A two-helix minibinder against a hemerythrin domain-containing protein

A proline set within a helix is the most distinctive residue of this site on the target, a hemerythrin domain-containing protein from Actinomycetes. Around it lie a methionine, a pair of threonines, several acidic side chains and a cysteine-rich loop.

Target sequence: MCHYCGCRDMPLIKEFIAEHEAVYNLSGDIRRALESGDIDTARRDLVEIQRQLTEHWAGEEQGLFAVMRDDPDCTDYIDALEAEHREMTTDLSTADLTTPEGRQQVLASLATLWPHIEKEEDGLFPMSLTTLSGEQWTAAIDAWERVHRRPVRR

Starting binder, 80 residues: NDPEDDQVMRDMHIVVQEAMAVQAQITATEAEMAADPGGADWEDLKARKKRLQRMFKRLHKEVLRLMKRREEVRAAAAAQ

Backbone model:
């Protein structure tokens, strides 16, 4: 999203963007560790990115995605995003980093991360800002706060 | 660096900013109606809210159109 529109600074959206940046940076760390043969670092970072993604996706799915499904124009887009969440969960959790195949499985999965983030930031967020009521935004925020156990930043 | 993709995203951001402003106006109108239920301005406030809701719906459709347009632009660029 362009930074002059102010949507990046909205509560909840601001949190998702920060979470996207963190997981994207960590995905780069994993790629570099694997390329340098540092399997121990890659394994630790793989555990951590799975923890962050699990929390991030729960915050999306239980809140923003759930309220957006009330709009039939959004349902297919959200279904596709959730399918990608499940696919990445499976690929990252079943990879055996002691094998070349497992390392390639991780690399291939992480390569889909940026296109996935782009669909959320450039498609889903605009849709949300043109369909959700104030009550639906409140519900989405409440769900995020339950998952993360802290308030959204204002 | 695709100029057509950039233009679609600039148009998207304009629509989103307008939608945020319309939603704020709907919220303000609802607060006025709640403060004086059935008051002298009730029918005017109700009509204003209805106009704003129609505008919000039009902006949503414009976002969907722009998302579809972006898919077309990106598909054409990938084919080159």
């Amino acid at each position: 999203m362009c930074h002059y529109c102010g949507c990046r600074d909205m509560p909840l959206i601001k949190e998702f963007i920060a979470e996207h940046e963190a997981v994207y940076n960590l995905s780069g760390d994993i790629r570099r560790a694997l390329e340098s043969g540092d399997i121990d670092t890659a394994r630790r970072d793989l555990v951590e990115i799975q923890r962050q993604l699990t929390e991030h996706w729960a915050g999306e799915e239980q809140g923003l995605f759930a309220v957006m499904r009330d709009d039939p124009d959004c349902t297919d887009y959200i279904d596709a995003l959730e399918a990608e969440h499940r696919e990445m969960t499976t690929d990252l959790s079943t990879a055996d980093l002691t094998t070349p195949e497992g390392r390639q499985q991780v690399l291939a999965s992480l390569a889909t991360l940026w296109p996935h983030i782009e669909k959320e930031e450039d498609g889903l967020f605009p849709m949300s800002l043109t369909t959700l009521s104030g009550e639906q935004w409140t519900a989405a925020i409440d769900a995020w706060e339950r998952v993360h156990r802290r308030p959204v930043r204002r | 660096n695709d100029p057509e993709d950039d233009q679609v995203m600039r148009d998207m951001h304009i629509v989103v900013q307008e939608a945020m402003a319309v939603q704020a106006q709907i919220t303000a109108t609802e607060a006025e109606m709640a403060a004086d239920p059935g008051g002298a301005d009730w029918e005017d406030l109700k009509a204003r809210k209805k106009r704003l809701q129609r505008m919000f719906k039009r902006l949503h459709k414009e976002v969907l159109r722009l998302m579809k347009r972006r898919e077309e632009v990106r598909a054409a660029a990938a084919a080159q």

Every structure and binding effect described here is computed, and none is measured.

The binder's first helix lies across that proline, Pro126, and reaches the target's loop at Cys5 and Cys7. Its second helix runs from the target's Thr130 and Thr131, over Met127, to Glu118 and Asp122. Mutations are always in the binder, and each design is built on and compared with the reference, the best design up to that point.

1. With phenylalanine in place of His60 and leucine in place of Val63, the binder is predicted to hold the target more loosely. His60 hydrogen-bonds to the target's Asp71 and Thr130, whereas the phenyl ring rests against Cys74, Met127 and Thr131. Val63 touches the target's Pro126, Met127 and Thr130, and leucine keeps only Met127. The binder shifts and its Met12 leaves Pro126, perhaps because leucine is too long for a close-fitting spot. The starting design remains the reference.

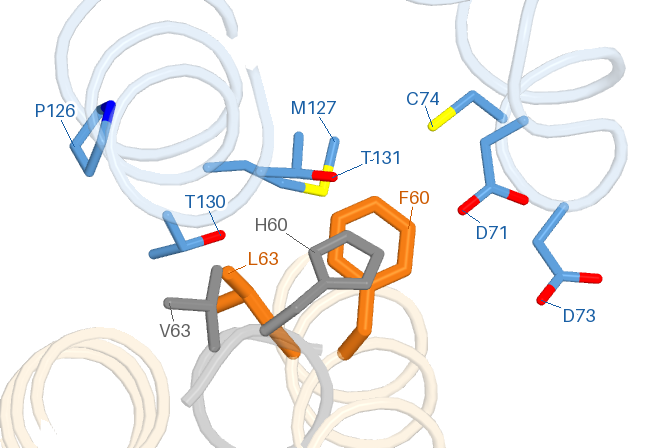
Phenylalanine in place of His60 and leucine in place of Val63 near the target's Asp71, Pro126, Met127 and Thr130, with old side chains gray, new ones orange and target residues blue. Throughout, dashed lines are the polar contacts of just the one model drawn; the discussion ignores those that don't recur across predictions.

2. Tryptophan in place of Gln17, with serine in place of Met20, is predicted to be strongly unfavorable. In the reference, Gln17 hydrogen-bonds to the backbone of the target's Cys5, and Met20 lies against Cys7 and Met10. The variant cannot be placed reliably, so its contacts are unknown, though serine would plausibly leave a gap where methionine sits.

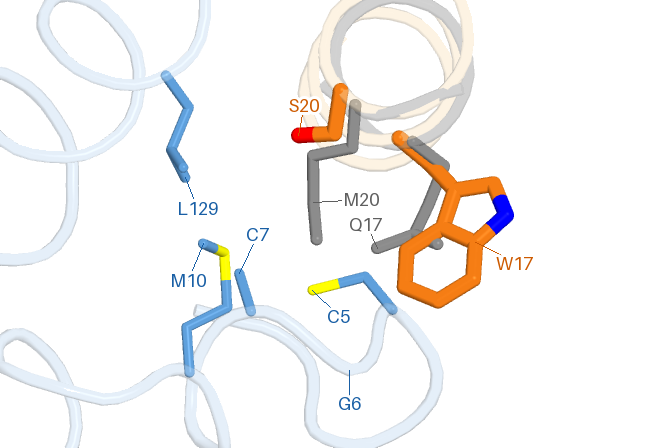
Tryptophan in place of Gln17 and serine in place of Met20, laid onto the reference pose near the target's Cys5, Cys7 and Met10.

3. The predicted effect of phenylalanine in place of His13 and leucine in place of Gln17 is severely detrimental. His13 touches the target's Cys2 and Cys5, and phenylalanine extends this to Met1, Cys7 and Pro126. Leucine still meets Cys5 but cannot hydrogen-bond to its backbone. Added nonpolar contact apparently fails to repay the loss of polar groups beside this loop.

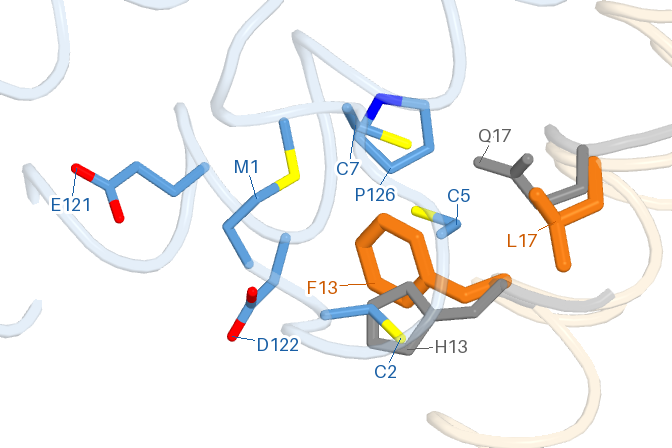
Phenylalanine in place of His13 and leucine in place of Gln17, with the target's Met1, Cys2, Cys5, Cys7 and Pro126.

4. The variant with methionine in place of both Gln17 and Arg70 is expected to underperform the reference. The new side chains still touch the target's Cys5 and Asp122, respectively, but the backbone hydrogen bond and the salt bridge are gone. The binder's Arg74 now pairs with Asp122, which may cushion the loss.

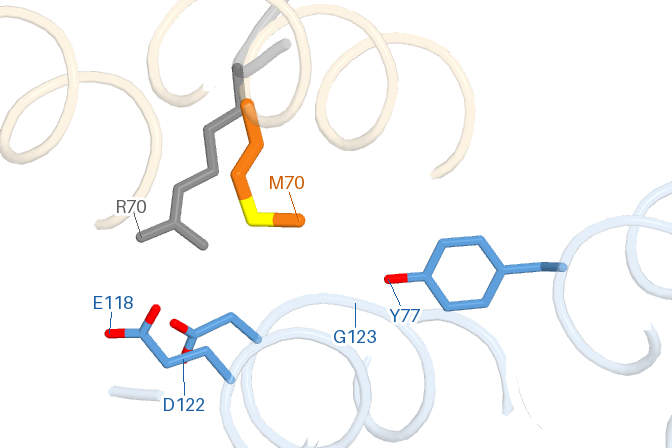
Methionine in place of Arg70, with the target's Tyr77, Glu118 and Asp122.

5. With phenylalanine in place of Met20 and asparagine in place of Leu64, the binder is predicted to hold the target far more loosely. No dependable pose emerges. A rigid ring may fit poorly where methionine bends against the target's Cys7 and Met10, and asparagine offers less nonpolar surface than leucine presents to Asp73 and Met127.

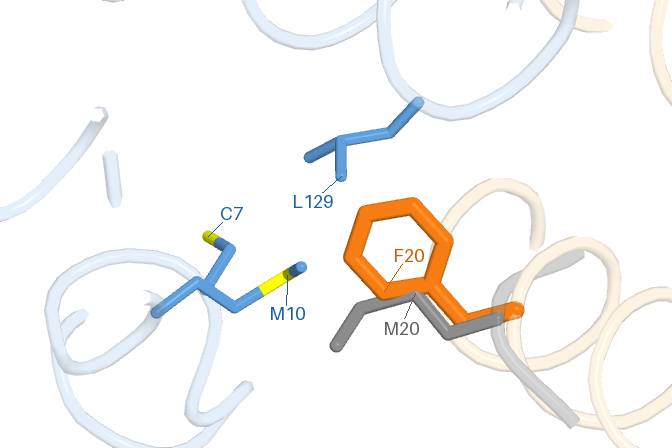
Phenylalanine in place of Met20, laid onto the reference pose near the target's Cys7, Met10 and Leu129.

6. Lysine in place of Phe56, with phenylalanine in place of His60, is predicted to be favorable. Lysine gives up the old ring's contact with the target's Leu129, stays against Thr130 and Thr131, and hydrogen-bonds to the backbone of Leu132, a role the binder's Gln23 relinquishes. Phe60 trades histidine's hydrogen bonds for a broad seat on the target's Asp71, Asp73, Cys74, Met127, Thr130 and Thr131. The same ring lies less broadly in design 1, so its value probably depends on its neighbors, here Lys56 and the retained Val63. This becomes the reference.

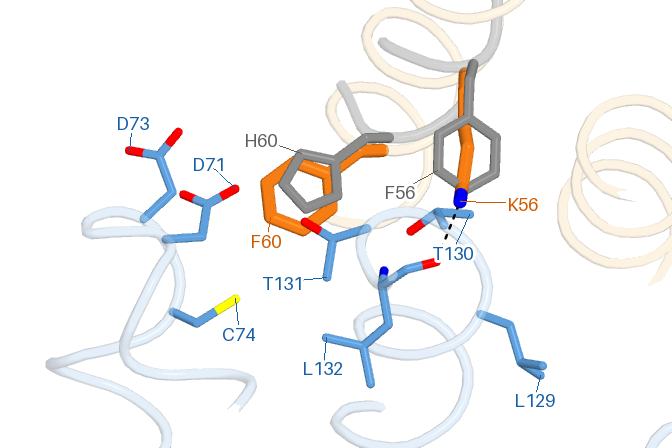
Lysine in place of Phe56 and phenylalanine in place of His60, with the target's Asp71, Asp73, Cys74, Thr130, Thr131 and Leu132.

7. The predicted effect of glutamate in place of Gln53 and arginine in place of Lys57 is favorable. Neither side chain at position 53 holds a lasting contact with the target, nor does Lys57. Arg57, however, forms salt bridges with the target's Asp71 and Asp73, and the binder's Lys61 now pairs with Asp73 too. Arginine's broad guanidinium group suits neighboring carboxylates and is the likelier cause, although it is not tested alone. Both mutations are carried into the new reference.

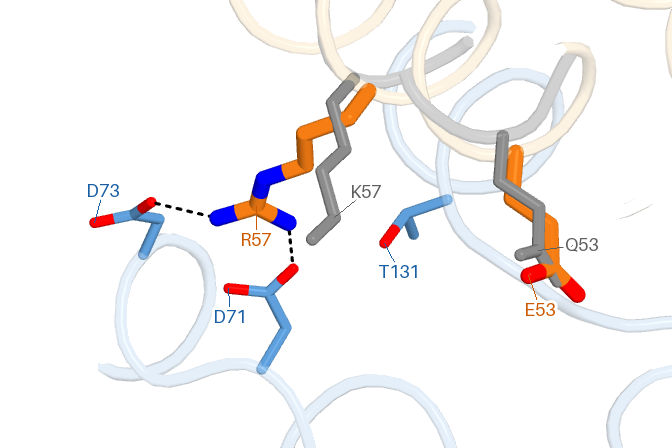
Glutamate in place of Gln53 and arginine in place of Lys57, with the target's Asp71, Asp73 and Thr131.

8. The variant with phenylalanine in place of Met9 and tyrosine in place of Leu64 is expected to fall far short of the reference. Phenylalanine meets the target's Asp122 just as methionine does, while tyrosine keeps Met127 but loses Asp73. The binder's Arg70 also lies less closely against Asp122. These small changes hardly explain so large a drop.

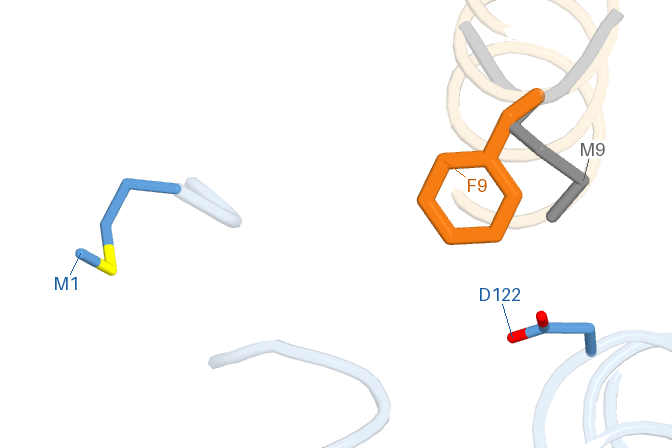
Phenylalanine in place of Met9, with the target's Met1 and Asp122.

9. With tyrosine in place of Met20 and threonine in place of Val63, the binder is predicted to hold the target much more loosely. Tyrosine retains the target's Met10 but not Cys7, and threonine retains Pro126 and Met127 but not Thr130. The binder's Gln17 also leaves Cys5. Threonine has nearly valine's shape, so one possible cost is a hydroxyl pressed against nonpolar residues.

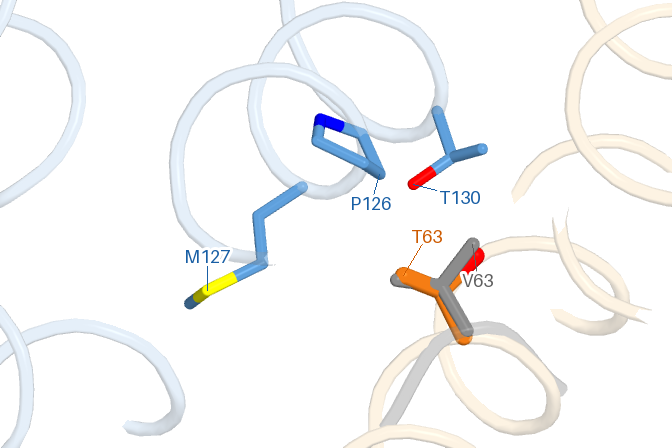
Threonine in place of Val63, with the target's Pro126, Met127 and Thr130.

10. Isoleucine in place of Val16, with leucine in place of Gln17, is predicted to be strongly unfavorable. Val16 spans the target's Pro126 and Leu129, while isoleucine touches only the proline. Leucine loses glutamine's contact with Cys5 and merely grazes Tyr4. The first helix seems to seat less well, though either mutation could be responsible.

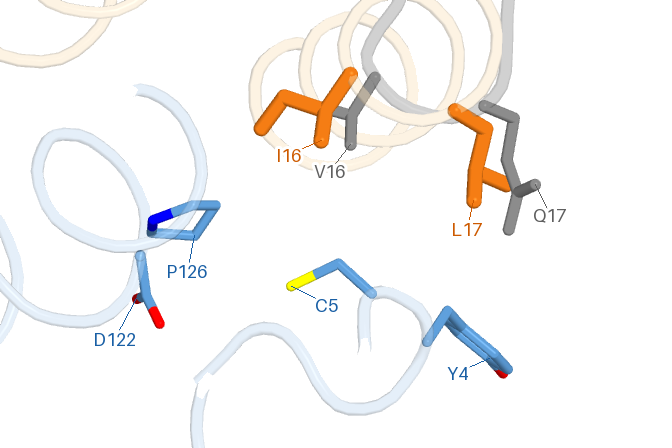
Isoleucine in place of Val16 and leucine in place of Gln17 near the target's Tyr4, Cys5 and Pro126, with the old binder laid onto the new pose.

11. The predicted effect of methionine in place of Arg70 and leucine in place of Arg74 is severely detrimental. In the current reference, Arg70 pairs with the target's Glu118 and Asp122, and Arg74 with Glu118. Neither replacement keeps hold of the target. Unlike in design 4, neither position carries a charge to cover for the other, which may explain the steeper fall.

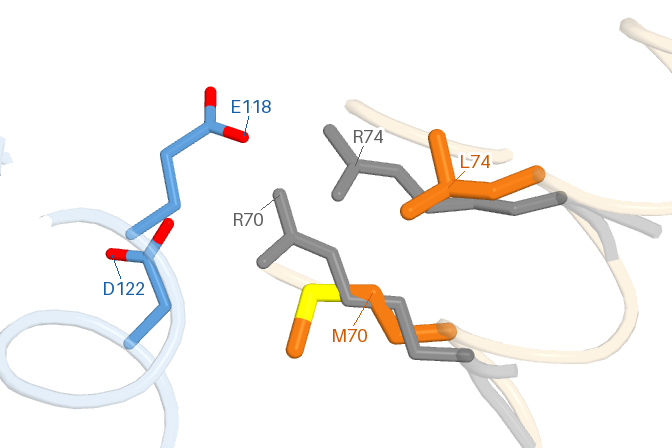
Methionine in place of Arg70 and leucine in place of Arg74, with the target's Glu118 and Asp122.

12. The variant with valine in place of Met20 and histidine in place of Lys56 is expected to underperform the reference by a wide margin. Valine meets the target's Leu129 and Thr130 instead of Cys7 and Met10. Histidine hydrogen-bonds to the backbone of Thr130 rather than Leu132, and lacks lysine's side-on contact with the threonines. The binder's Met12 also leaves Pro126. Both replacements probably lack the reach of the originals.

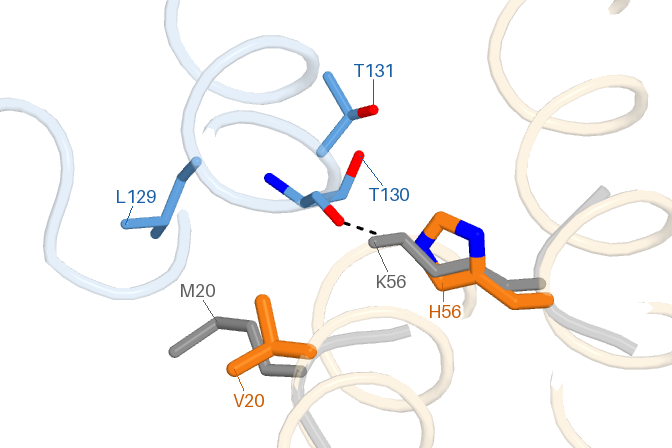
Valine in place of Met20 and histidine in place of Lys56 near the target's Leu129, Thr130 and Thr131, with the old binder laid onto the new pose.

13. With phenylalanine in place of Leu64 and histidine in place of Arg74, the binder is predicted to hold the target far more loosely. The phenyl ring loses the target's Met127 and only brushes Asp73, suggesting, as in design 8, that an aromatic fits poorly here. Histidine, shorter than arginine and mostly neutral, does not maintain the salt bridge to Glu118.

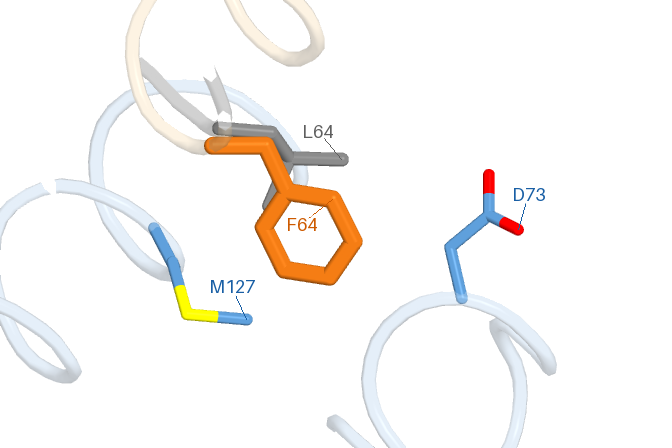
Phenylalanine in place of Leu64, with the target's Asp73 and Met127.

14. Histidine in place of Lys56, with glutamate in place of Arg74, is predicted to be strongly unfavorable. The variant has no trustworthy pose from which to read contacts. Glutamate would presumably be repelled by the target's Glu118, which Arg74 pairs with, and histidine may again fail to reach the backbone of Leu132.

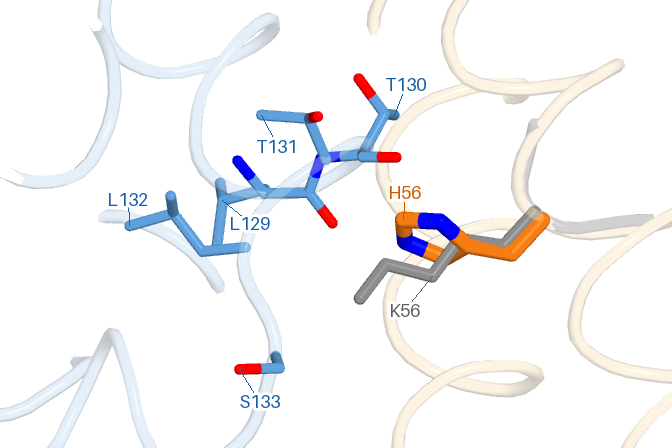
Histidine in place of Lys56, laid onto the reference pose near the target's Thr130, Thr131 and Leu132.

15. The predicted effect of threonine in place of Gln17 and isoleucine in place of Phe60 is severely detrimental. Threonine falls away from the target's Cys5, and isoleucine keeps only Met127 and Thr131 of the ring's broad footprint. The binder shifts, and its first helix loses contacts with Pro126 and Met10. The smaller side chains seem less able to hold it in register.

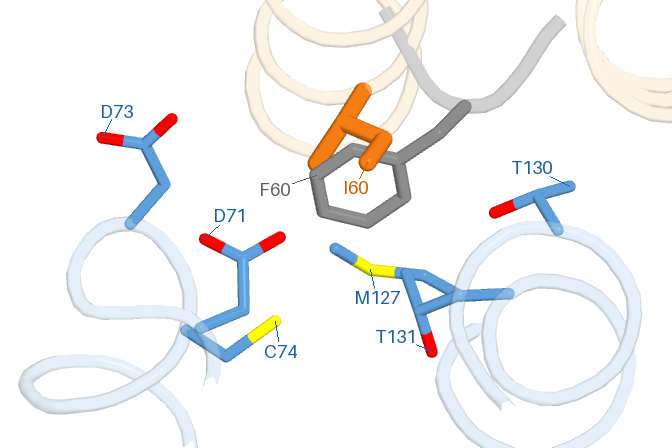
Isoleucine in place of Phe60, with the target's Asp71, Asp73, Cys74, Met127, Thr130 and Thr131.

16. The variant with glutamate in place of Asp6 and tyrosine in place of Trp42 is expected to bind about as well as the reference. Neither position engages the target persistently, before or after, and both mutations are conservative, which probably accounts for the result. They are not carried forward.

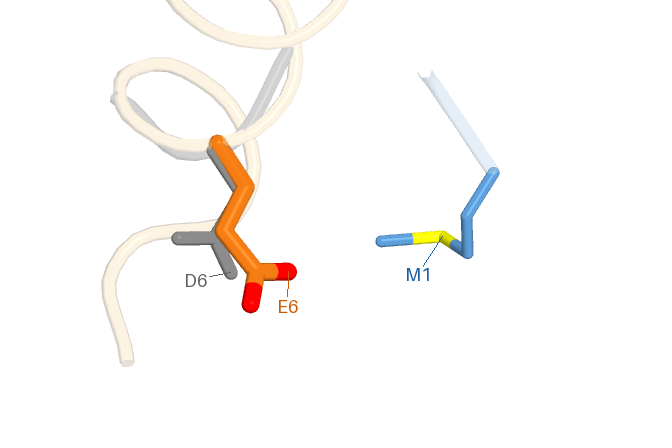
Glutamate in place of Asp6, with the target's Met1.

17. With asparagine in place of Arg57 and leucine in place of Phe60, the binder is predicted to hold the target much more loosely. Asparagine loses the salt bridges to the target's Asp71 and Asp73. Leucine, like isoleucine before it, touches only Met127 and Thr131. Together they release the target's Asp71 to Cys74 stretch from both positions, a likely reason for the drop.

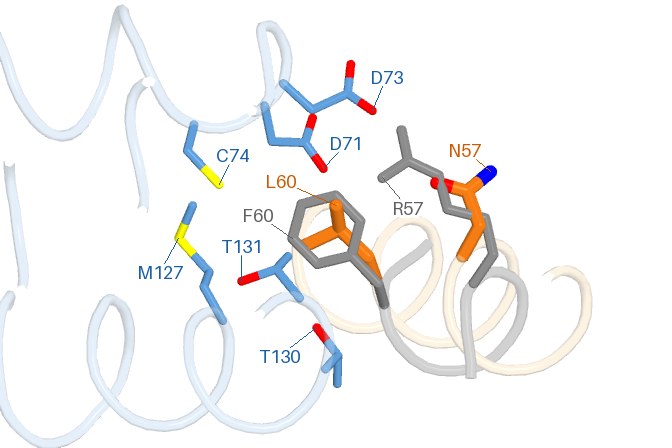
Asparagine in place of Arg57 and leucine in place of Phe60, with the target's Asp71, Asp73, Cys74, Met127 and Thr131.

The best design overall is design 7, which differs from the start in carrying Glu53, Lys56, Arg57 and Phe60. Its interface is modelled with confidence, and it is predicted to bind far better than the starting binder.

Final sequence: NDPEDDQVMRDMHIVVQEAMAVQAQITATEAEMAADPGGADWEDLKARKKRLERMKRRLFKEVLRLMKRREEVRAAAAAQ

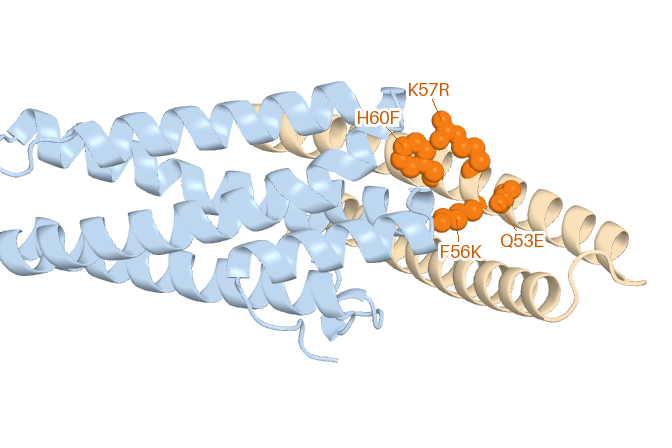
The whole final complex, with the target pale blue, the binder pale orange and the side chains that differ from the start as orange spheres.

Because the mutations come in pairs, the preferences at single positions are inferences. The predictions favor a close-fitting nonpolar center over the target's Pro126, Met127 and Thr130, supplied by the binder's Met12, Val16, Val63, Leu64 and Met67. Beside it they favor phenylalanine at position 60, reaching the target's Cys74, accompanied by Lys56 bonding to the backbone of Leu132. Along the target's cysteine loop, they favor the binder's polar His13 and Gln17 and its flexible Met20.

At both ends of that center, the predictions favor long, positively charged side chains: the binder's Arg57 and Lys61 at the target's Asp71 and Asp73, and its Arg70 and Arg74 at Glu118 and Asp122. They weigh against removing or reversing the arginines' charges, shrinking Phe60 to an aliphatic residue, enlarging Val16 or Val63, putting polar groups at 63 or 64, and placing bulky aromatics at 13, 17, 20 or 64.